User: What surface does this minibinder cover on its target, a thermonuclease from Thalassoglobus?

Target sequence: MGRKRFRRQSRVGPLLAILFITWIAFRLYSVTSQNEQAPFASYENVRVARVVDGDTLLLESGARLRLLGVDTPETKHPDLPPQPFGPEATQFTERFLQGGSARLEFDREQFDNYGRILAFVFVDDRMLNEELVAAGLATAEPQYPYRGDYKRRFLQAEESAKAARLGIWSLHELTGQASTP

Starting binder, 67 residues: QELLRPILRPLRAIIRAMQKYFDEADYDKKKKKKKHHHKHHKGLDKALRKMREDMIMLSLQLEEAMQ

The two are predicted to dock like this:
């Protein structure tokens, strides 16, 4: 007399229910929240699991993070040679984050179309985004939406890196002046 | 601090599980280049992605509160 007392369903239904309940709890928390909505959020001591490449991190939460407003050289493209300084940008970011945590500062858009966090990343008052550009290991991307004072800082860091012929800029032809001895 | 850790761990597990789900969905979209024109459930997919984003933000708030 073995009979099915009930149909065994996939585990998708219970997982969706858990996600929904958690989402409701989060929405209730947010609605009953806090005083002000600071213009944009900032979070201290966020744990970084590893550096994916110069401008991309994996956080311990499992979230991927893309550095806002900067772009490091592409290291893997099937149809192009590896771009110089990609590995150097990765090593720089690894050294910058060797303490394993960072402060995240958000702007108006917190996520990109791929679900990655968009943020400015700090350790001790130093901004990784800006320092990569200042080292000639990233380019500034002022075309994306974010705070204008940071756009100016990144463009200034880029100009400084160009003038010093650092990293990426050591490969560009510059007018009249010889490289260092 | 210790009171929030039992909430943070399952939250992170859900965030990671949802990423895996979306990675598989995106892979299936790429594999269907020859089979096309299937009405996707755009509204549900967008809502689930937004939910994951909200859960990520909550995880950051909890991490901060535990310090």
């Amino acid at each position: 007399m073995g009979r099915k007392r009930f149909r065994r369903q996939s585990r998708v239904g219970p997982l969706l229910a858990i996600l929904f309940i958690t989402w409701i709890a989060f929405r209730l928390y947010s609605v009953t929240s806090q005083n002000e909505q600071a213009p944009f959020a900032s979070y201290e001591n966020v744990r970084v699991a590893r550096v994916v490449d110069g401008d991309t991190l994996l956080l311990e939460s499992g979230a991927r993070l893309r550095l806002l407003g900067v772009d490091t050289p592409e290291t893997k493209h099937p149809d192009l040679p590896p771009q110089p300084f990609g590995p150097e940008a990765t090593q720089f970011t690894e050294r910058f984050l060797q303490g394993g945590s960072a402060r995240l500062e958000f702007d108006r858009e917190q996520f990109d179309n791929y679900g990655r966090i968009l943020a400015f990343v700090f350790v001790d008052d130093r901004m990784l985004n800006e320092e990569l550009v200042a080292a000639g290991l990233a380019t500034a991307e002022p075309q994306y939406p974010y705070r204008g004072d940071y756009k100016r800082r990144f463009l200034q860091a880029e100009e400084s890196a160009k003038a010093a012929r650092l990293g990426i800029w050591s490969l560009h032809e510059l007018t009249g002046q010889a490289s260092t001895p | 601090q210790e009171l929030l850790r039992p909430i943070l761990r399952p939250l992170r597990a859900i965030i990671r599980a949802m990423q895996k789900y979306f990675d598989e969905a995106d892979y299936d979209k790429k594999k269907k280049k020859k089979k096309h024109h299937h009405k996707h459930h755009k509204g549900l997919d967008k809502a689930l992605r937004k939910m994951r984003e909200d859960m990520i933000m909550l995880s950051l708030q909890l991490e901060e509160a535990m310090q």

Advisor: It covers a largely hydrophobic patch with a polar rim. Binder helix 3 lays Glu53, Ile56, Met57, Leu60, Gln61 and Glu64 across target Tyr43, Val46, Ala63, Phe106, Gln110, Phe111 and Ile117. From helix 1, Arg12 rests on target Ser61 and Arg16 hydrogen-bonds to the backbone of target Glu60, while the binder's terminal Gln67 bonds to the backbone of target Asn45. All structures and outcomes here are computed predictions, with no laboratory measurement behind them.

User: Taking that as the working design, how does a candidate with the binder swaps Leu11→Phe + Leu60→Phe fare?

Advisor: Predicted affinity falls sharply. Leu60 sits against target Tyr43, Val46 and Phe106, and phenylalanine also reaches target Leu59, Leu104 and Ile117, while binder Asp54 meets target Trp23. The larger ring may crowd this patch. Position 11 in helix 1 has no lasting contact either way, but its swap could share the blame.

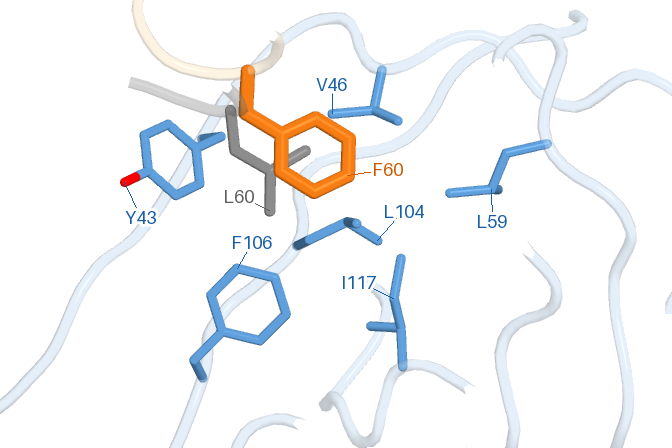
Leu60→Phe, with the old side chain gray, the new one orange, and target residues including Tyr43, Val46 and Phe106 blue. In every panel, a dashed line is a polar contact in that particular model; the text goes by what most predictions agree on, which may be fewer bonds.

User: What about Asp54→Pro + Met55→Arg?

Advisor: This candidate ranks far worse. Neither original residue holds the target steadily, and the altered binder cannot be placed reliably. Proline lacks the backbone hydrogen that helical bonding needs, so a disrupted helix 3 is plausible, though the two swaps are not separated.

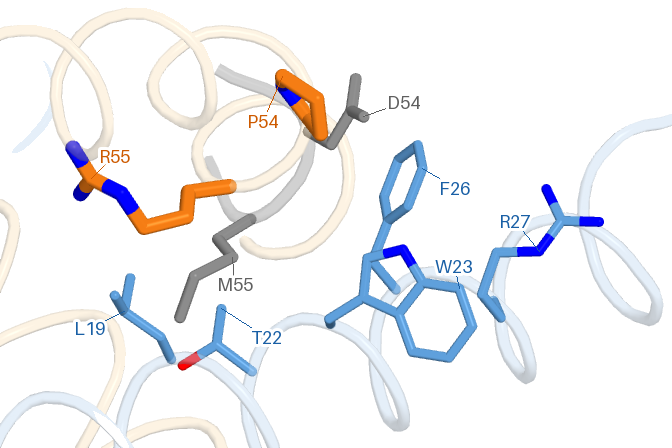
Asp54→Pro + Met55→Arg, shown with target Trp23, Phe26 and Arg27.

User: And Ile15→Phe alone?

Advisor: The modelled interaction gets much weaker. Both side chains only graze target Ser61 from helix 1, but the binder changes position, and its Arg49 gains a hydrogen bond to the backbone of target Asn113. Perhaps the ring is too bulky for the original arrangement.

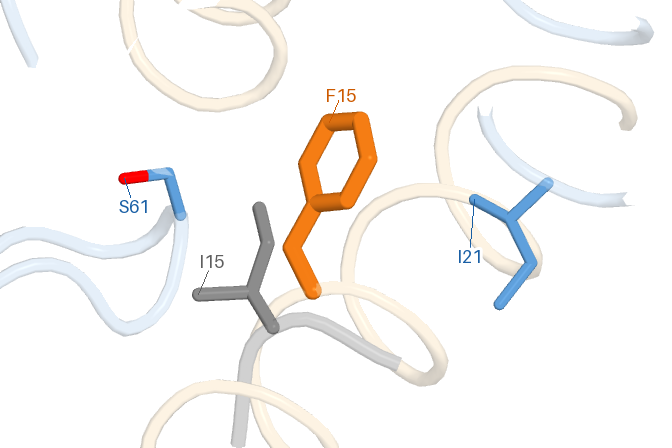
Ile15→Phe, with target Ile21 and Ser61.

User: What do Ser59→Thr + Gln67→His do?

Advisor: Predicted affinity is about unchanged, and neither is kept. In helix 3, threonine's extra methyl group allows fuller contact with target Ser61, which serine only brushes. Histidine lies against target Asn45 without glutamine's hydrogen bond to its backbone. These changes may cancel, or both may matter little.

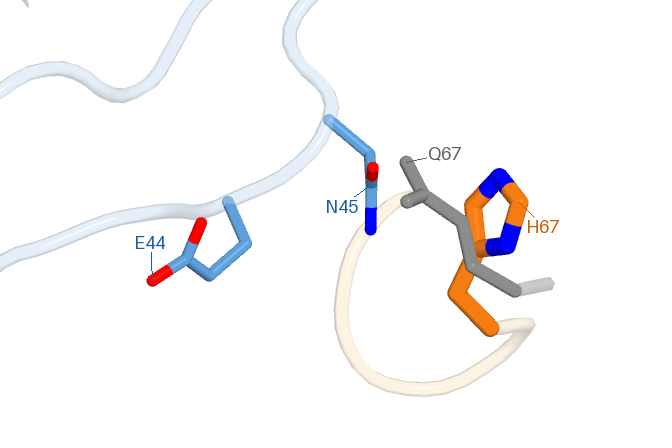
Gln67→His, with target Glu44 and Asn45.

User: How does Met51→Arg compare?

Advisor: It is far inferior by the score. Neither residue at this helix 3 position keeps contact with the target, yet the binder moves and its Arg12 leaves target Ser61. Replacing a hydrophobic side chain with a charged one might disturb the binder's own packing.

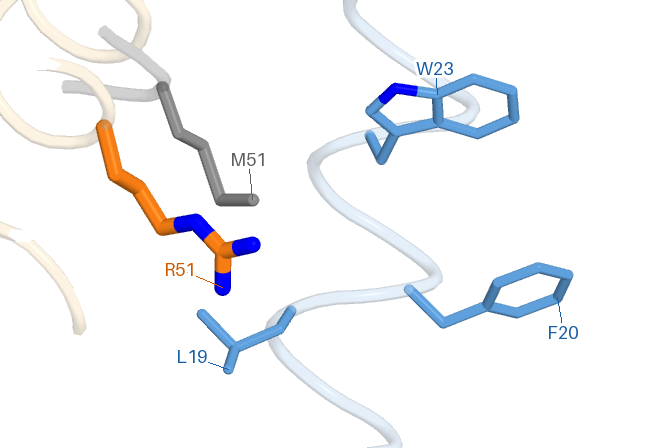
Met51→Arg, with target Leu19, Phe20 and Trp23.

User: What happens with Arg16→Ala?

Advisor: Predicted affinity falls. Arginine donates a hydrogen bond to the backbone of target Glu60, whereas alanine just skims target Gly62, and the binder settles differently. This suggests that a long donor helps tether helix 1 to the rim.

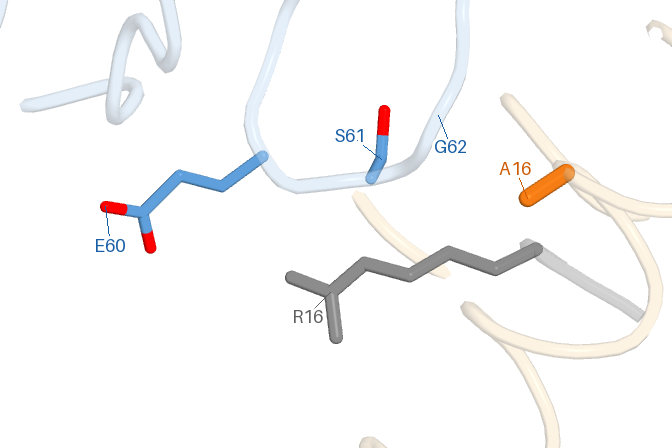
Arg16→Ala, with target Glu60, Ser61 and Gly62.

User: And Ile14→Arg, in the same helix?

Advisor: It ranks worse, so the starting sequence remains the working design. The binder's placement changes, although neither side chain engages the target consistently. The contacts do not explain the loss.

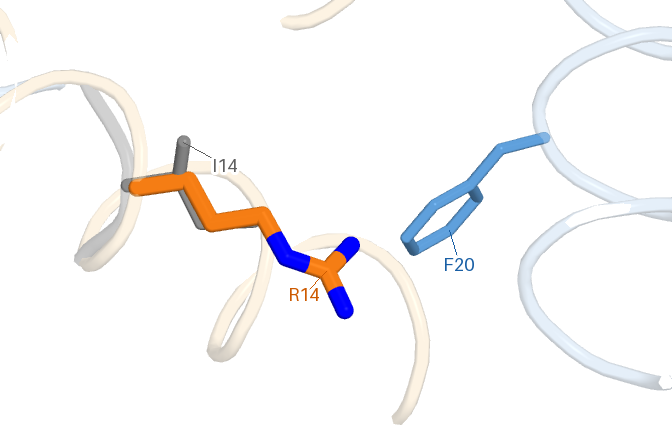
Ile14→Arg, with target Phe20 and the old binder overlaid on the new pose.

User: Back in helix 3, what does Glu53→Phe do?

Advisor: The modelled interaction becomes far weaker. Glutamate lies against target Phe111, and with phenylalanine in its place the binder finds no dependable position on the target. Two aromatic rings can pack well together, but only with suitable room and geometry. This spot may need a flexible side chain whose polar tip can stay in water, although there are no trustworthy new contacts to check that against.

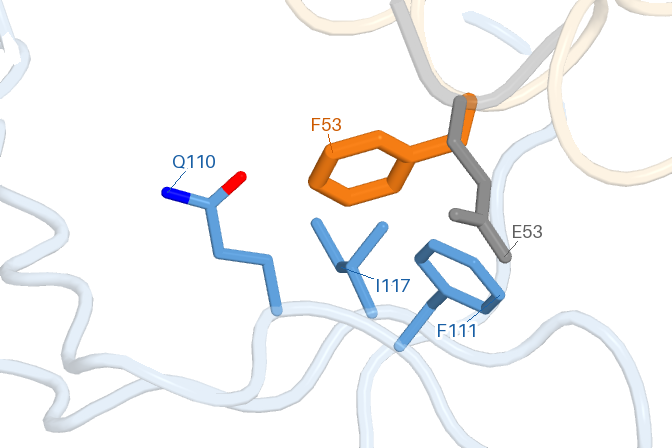
Glu53→Phe, with target Gln110, Phe111 and Ile117.

User: What comes of Arg12→Asn + Glu64→Gln?

Advisor: Predicted affinity rises, and this candidate becomes the working design. Asn12 rests on target Ser61 as arginine does. Gln64 keeps the contact with target Tyr43 and adds target Glu44, hydrogen-bonding to its backbone. An amide can donate a bond that a carboxylate cannot, and it avoids a negative charge beside that glutamate. This is a plausible source of the gain, but neither swap is tested alone.

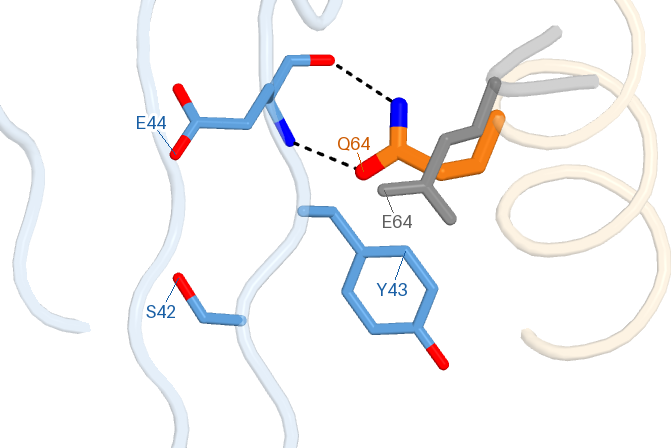
Glu64→Gln, with target Ser42, Tyr43 and Glu44.

User: Building on that, how do Met51→Ala + Gln61→Tyr fare?

Advisor: The candidate ranks about level with the working design and is set aside. Position 51 has no persistent target contact with either residue. Gln61 leans on target Tyr43, whereas the larger tyrosine meets target Thr32 instead, which may be an even trade. Since alanine seems tolerated at 51, the earlier loss with arginine probably reflects what arginine brings, such as its charge, more than the absence of methionine.

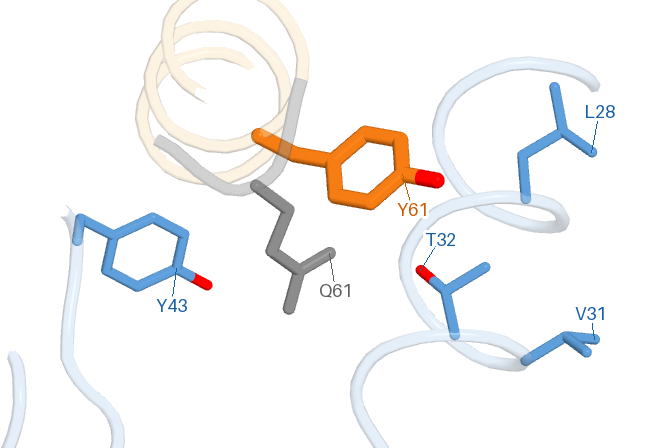
Gln61→Tyr, with target Leu28, Val31, Thr32 and Tyr43.

User: What about Asn12→Asp + Leu60→Phe?

Advisor: Predicted affinity falls steeply. Aspartate stays on target Ser61, as asparagine does, but adds a negative charge. Phenylalanine again extends leucine's contacts to target Leu59, Leu104 and Ile117. The binder moves, its Leu58 meets target Phe26, and its Gln67 loses the bond to the backbone of target Asn45. Both candidates carrying Phe60 do badly, which points to an oversized ring, though each has a second swap that could contribute.

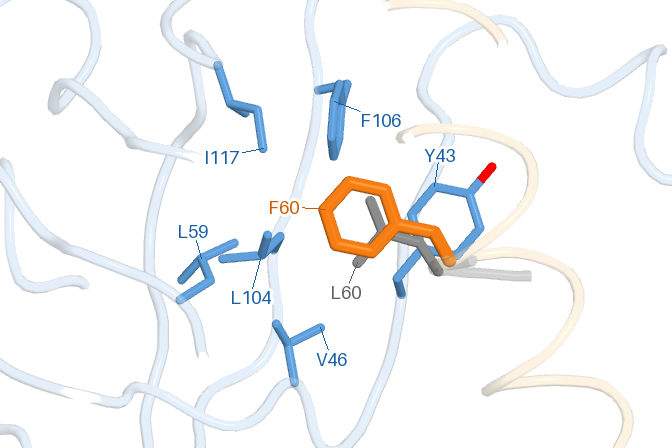
Leu60→Phe, with target Tyr43, Val46, Leu59, Leu104, Phe106 and Ile117.

User: And Gln19→Asn?

Advisor: The modelled interaction gets stronger, and the swap joins the working design. In helix 1, glutamine rests against target Arg64. Asparagine keeps that contact and adds a hydrogen bond to the backbone of target Gly62 as the binder adjusts its position. The same amide on a side chain one carbon shorter seems better placed to reach that backbone.

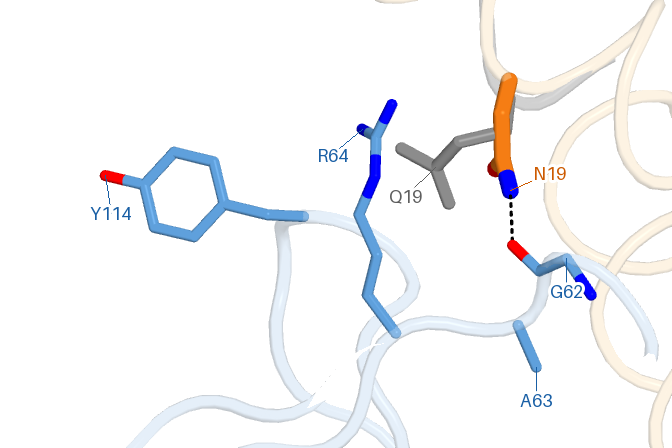
Gln19→Asn, with target Gly62, Ala63, Arg64 and Tyr114.

User: What is the effect of Lys42→Gln + Gln61→Asp?

Advisor: By the score it is a near tie, so neither is carried forward. Position 42, earlier in helix 3, makes no regular contact with the target before or after. Aspartate retains glutamine's contact with target Tyr43, adds a hydrogen bond to it and also touches target Tyr29. The new bond may only repay the cost of drawing a carboxylate partly out of water.

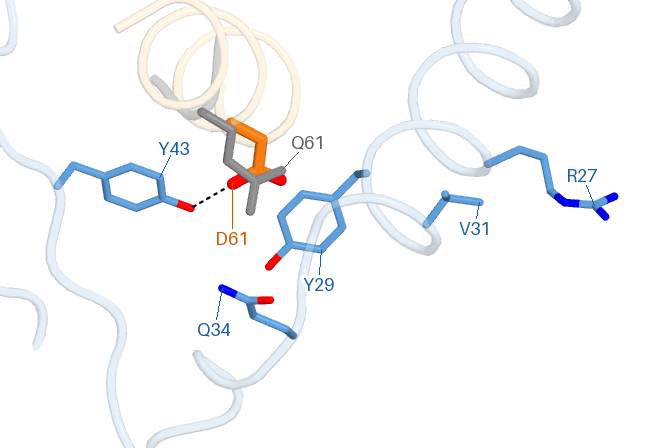
Gln61→Asp, with target Arg27, Tyr29 and Tyr43.

User: How does Pro10→Ser compare?

Advisor: Predicted affinity holds about steady, and proline stays. Neither residue at this helix 1 position has a lasting partner on the target. Elsewhere, binder Met57 picks up target Gln110 while binder Arg16 loses its contact with target Gly62. Removing a proline can steady a helix, but no benefit shows here.

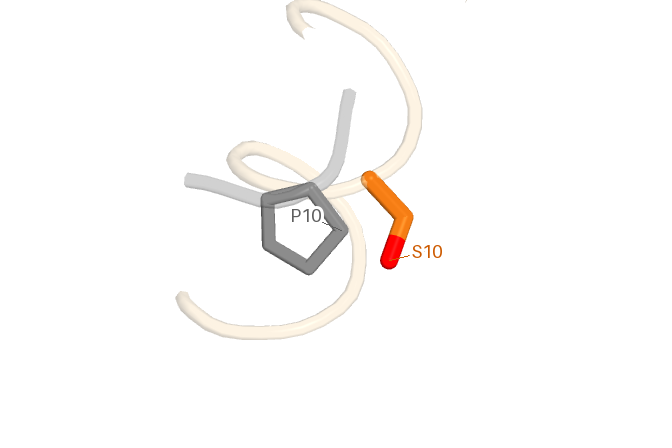
Pro10→Ser, with no target residue near enough to be drawn.

User: What do Lys46→Ala + Gln61→Asp give?

Advisor: The modelled interaction is about as strong as before, and the working design is unchanged. Neither lysine nor alanine at binder position 46 in helix 3 engages the target steadily. Asp61 lies against target Tyr43, as glutamine does, and again hydrogen-bonds to it with no evident reward.

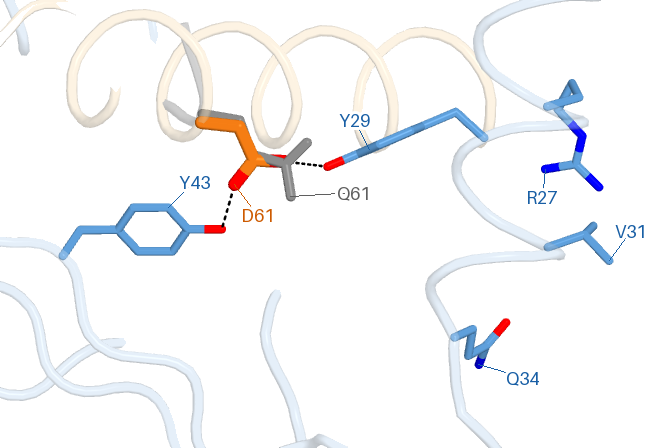
Gln61→Asp, with target Val31, Gln34 and Tyr43.

User: And Ile15→Val + Gln64→Met?

Advisor: This candidate is inferior by the score. Valine, like isoleucine, only brushes target Ser61, Gly62 and Ala63. Methionine stays on target Tyr43 but gives up both the contact with target Glu44 and the hydrogen bond to its backbone. That fits the idea that the amide at 64 matters, though the smaller side chain at 15 could also play a part.

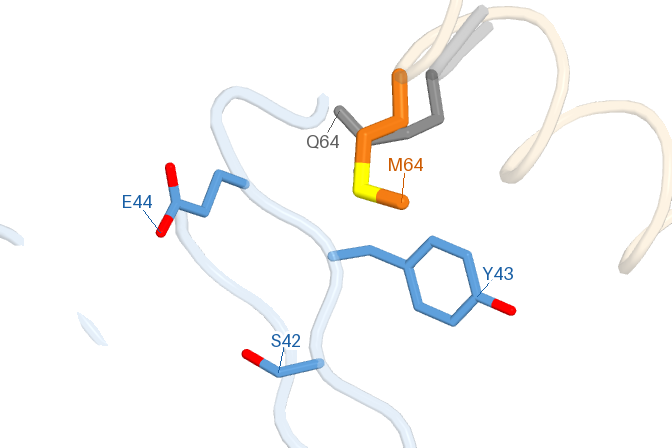
Gln64→Met, with target Ser42, Tyr43 and Glu44.

User: What does Gln61→Asp do by itself?

Advisor: It ranks about the same and is not adopted. Beyond the contact that glutamine makes with target Tyr43, aspartate hydrogen-bonds to that residue and forms a salt bridge with target Arg27. Meanwhile binder Arg52 comes close to target Arg64, positive beside positive. That repulsion, or aspartate's poor fit to a helix, may offset the added bonds.

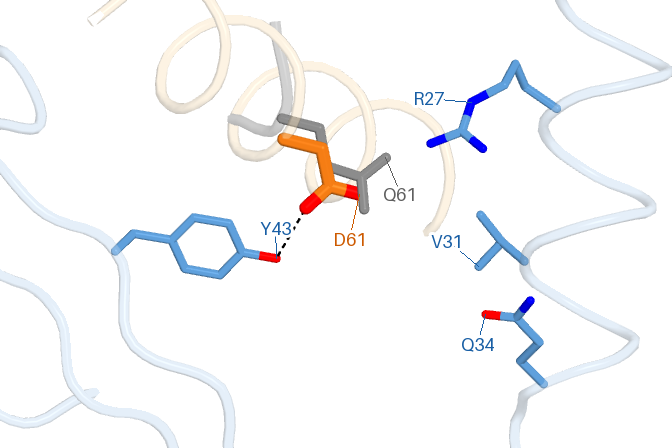
Gln61→Asp, with target Arg27, Val31, Gln34 and Tyr43.

User: How about Gln1→Asn + His40→Arg?

Advisor: Predicted affinity hardly moves, and neither swap is kept. Both positions lie outside the binder's helices, one at the start of the chain and one in a loop. They have no sustained target contact with the old or new side chains, which is consistent with a neutral result.

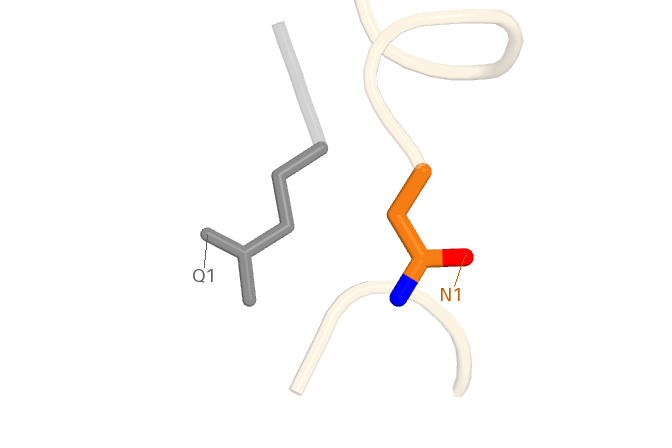
Gln1→Asn, with no target residue close enough to show.

User: Which design comes out best overall?

Advisor: It is the working design carrying Arg12→Asn + Gln19→Asn + Glu64→Gln, which ranks better than the start and has a confidently predicted interface.

Final binder: QELLRPILRPLNAIIRAMNKYFDEADYDKKKKKKKHHHKHHKGLDKALRKMREDMIMLSLQLEQAMQ

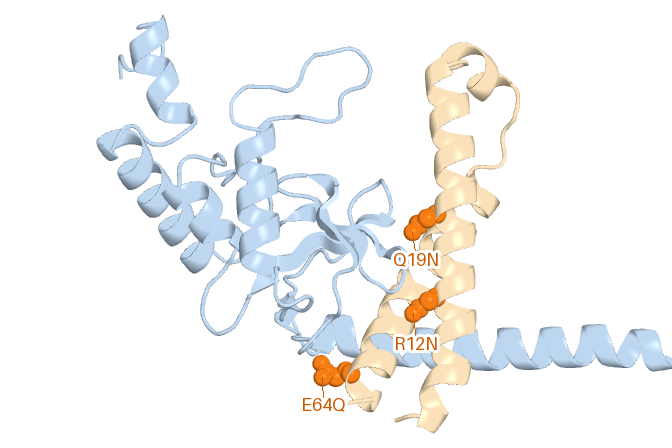
The whole final complex, with the target pale blue, the binder pale orange, and Asn12, Asn19 and Gln64 as orange spheres.

User: So what does this target want from a binder?

Advisor: The predictions favor medium-sized hydrophobic side chains at the centre of the interface. Binder Ile56, Met57 and Leu60 cover target Tyr43, Val46, Ala63, Phe106, Phe111 and Ile117, with binder Glu53 alongside on Phe111. The case for 56 and 57 rests on contacts alone, since neither is swapped.

Around the rim, they favor polar side chains of the right length to hydrogen-bond with the target's backbone: binder Arg16 to target Glu60, Asn19 to target Gly62 and Gln64 to target Glu44. In the final model, binder Arg52, Glu63 and Gln67 make further backbone bonds, Asn12 rests on target Ser61, and Asp23 forms a salt bridge with target Arg64. Binder position 61 is permissive, with glutamine, tyrosine and aspartate ranking alike.

The predictions argue against phenylalanine at binder positions 15 and 53, and probably at 60, even where it touches more of the target. They also disfavor arginine at 14 or 51, trimming Arg16 to alanine, and probably methionine at 64 or a proline within helix 3.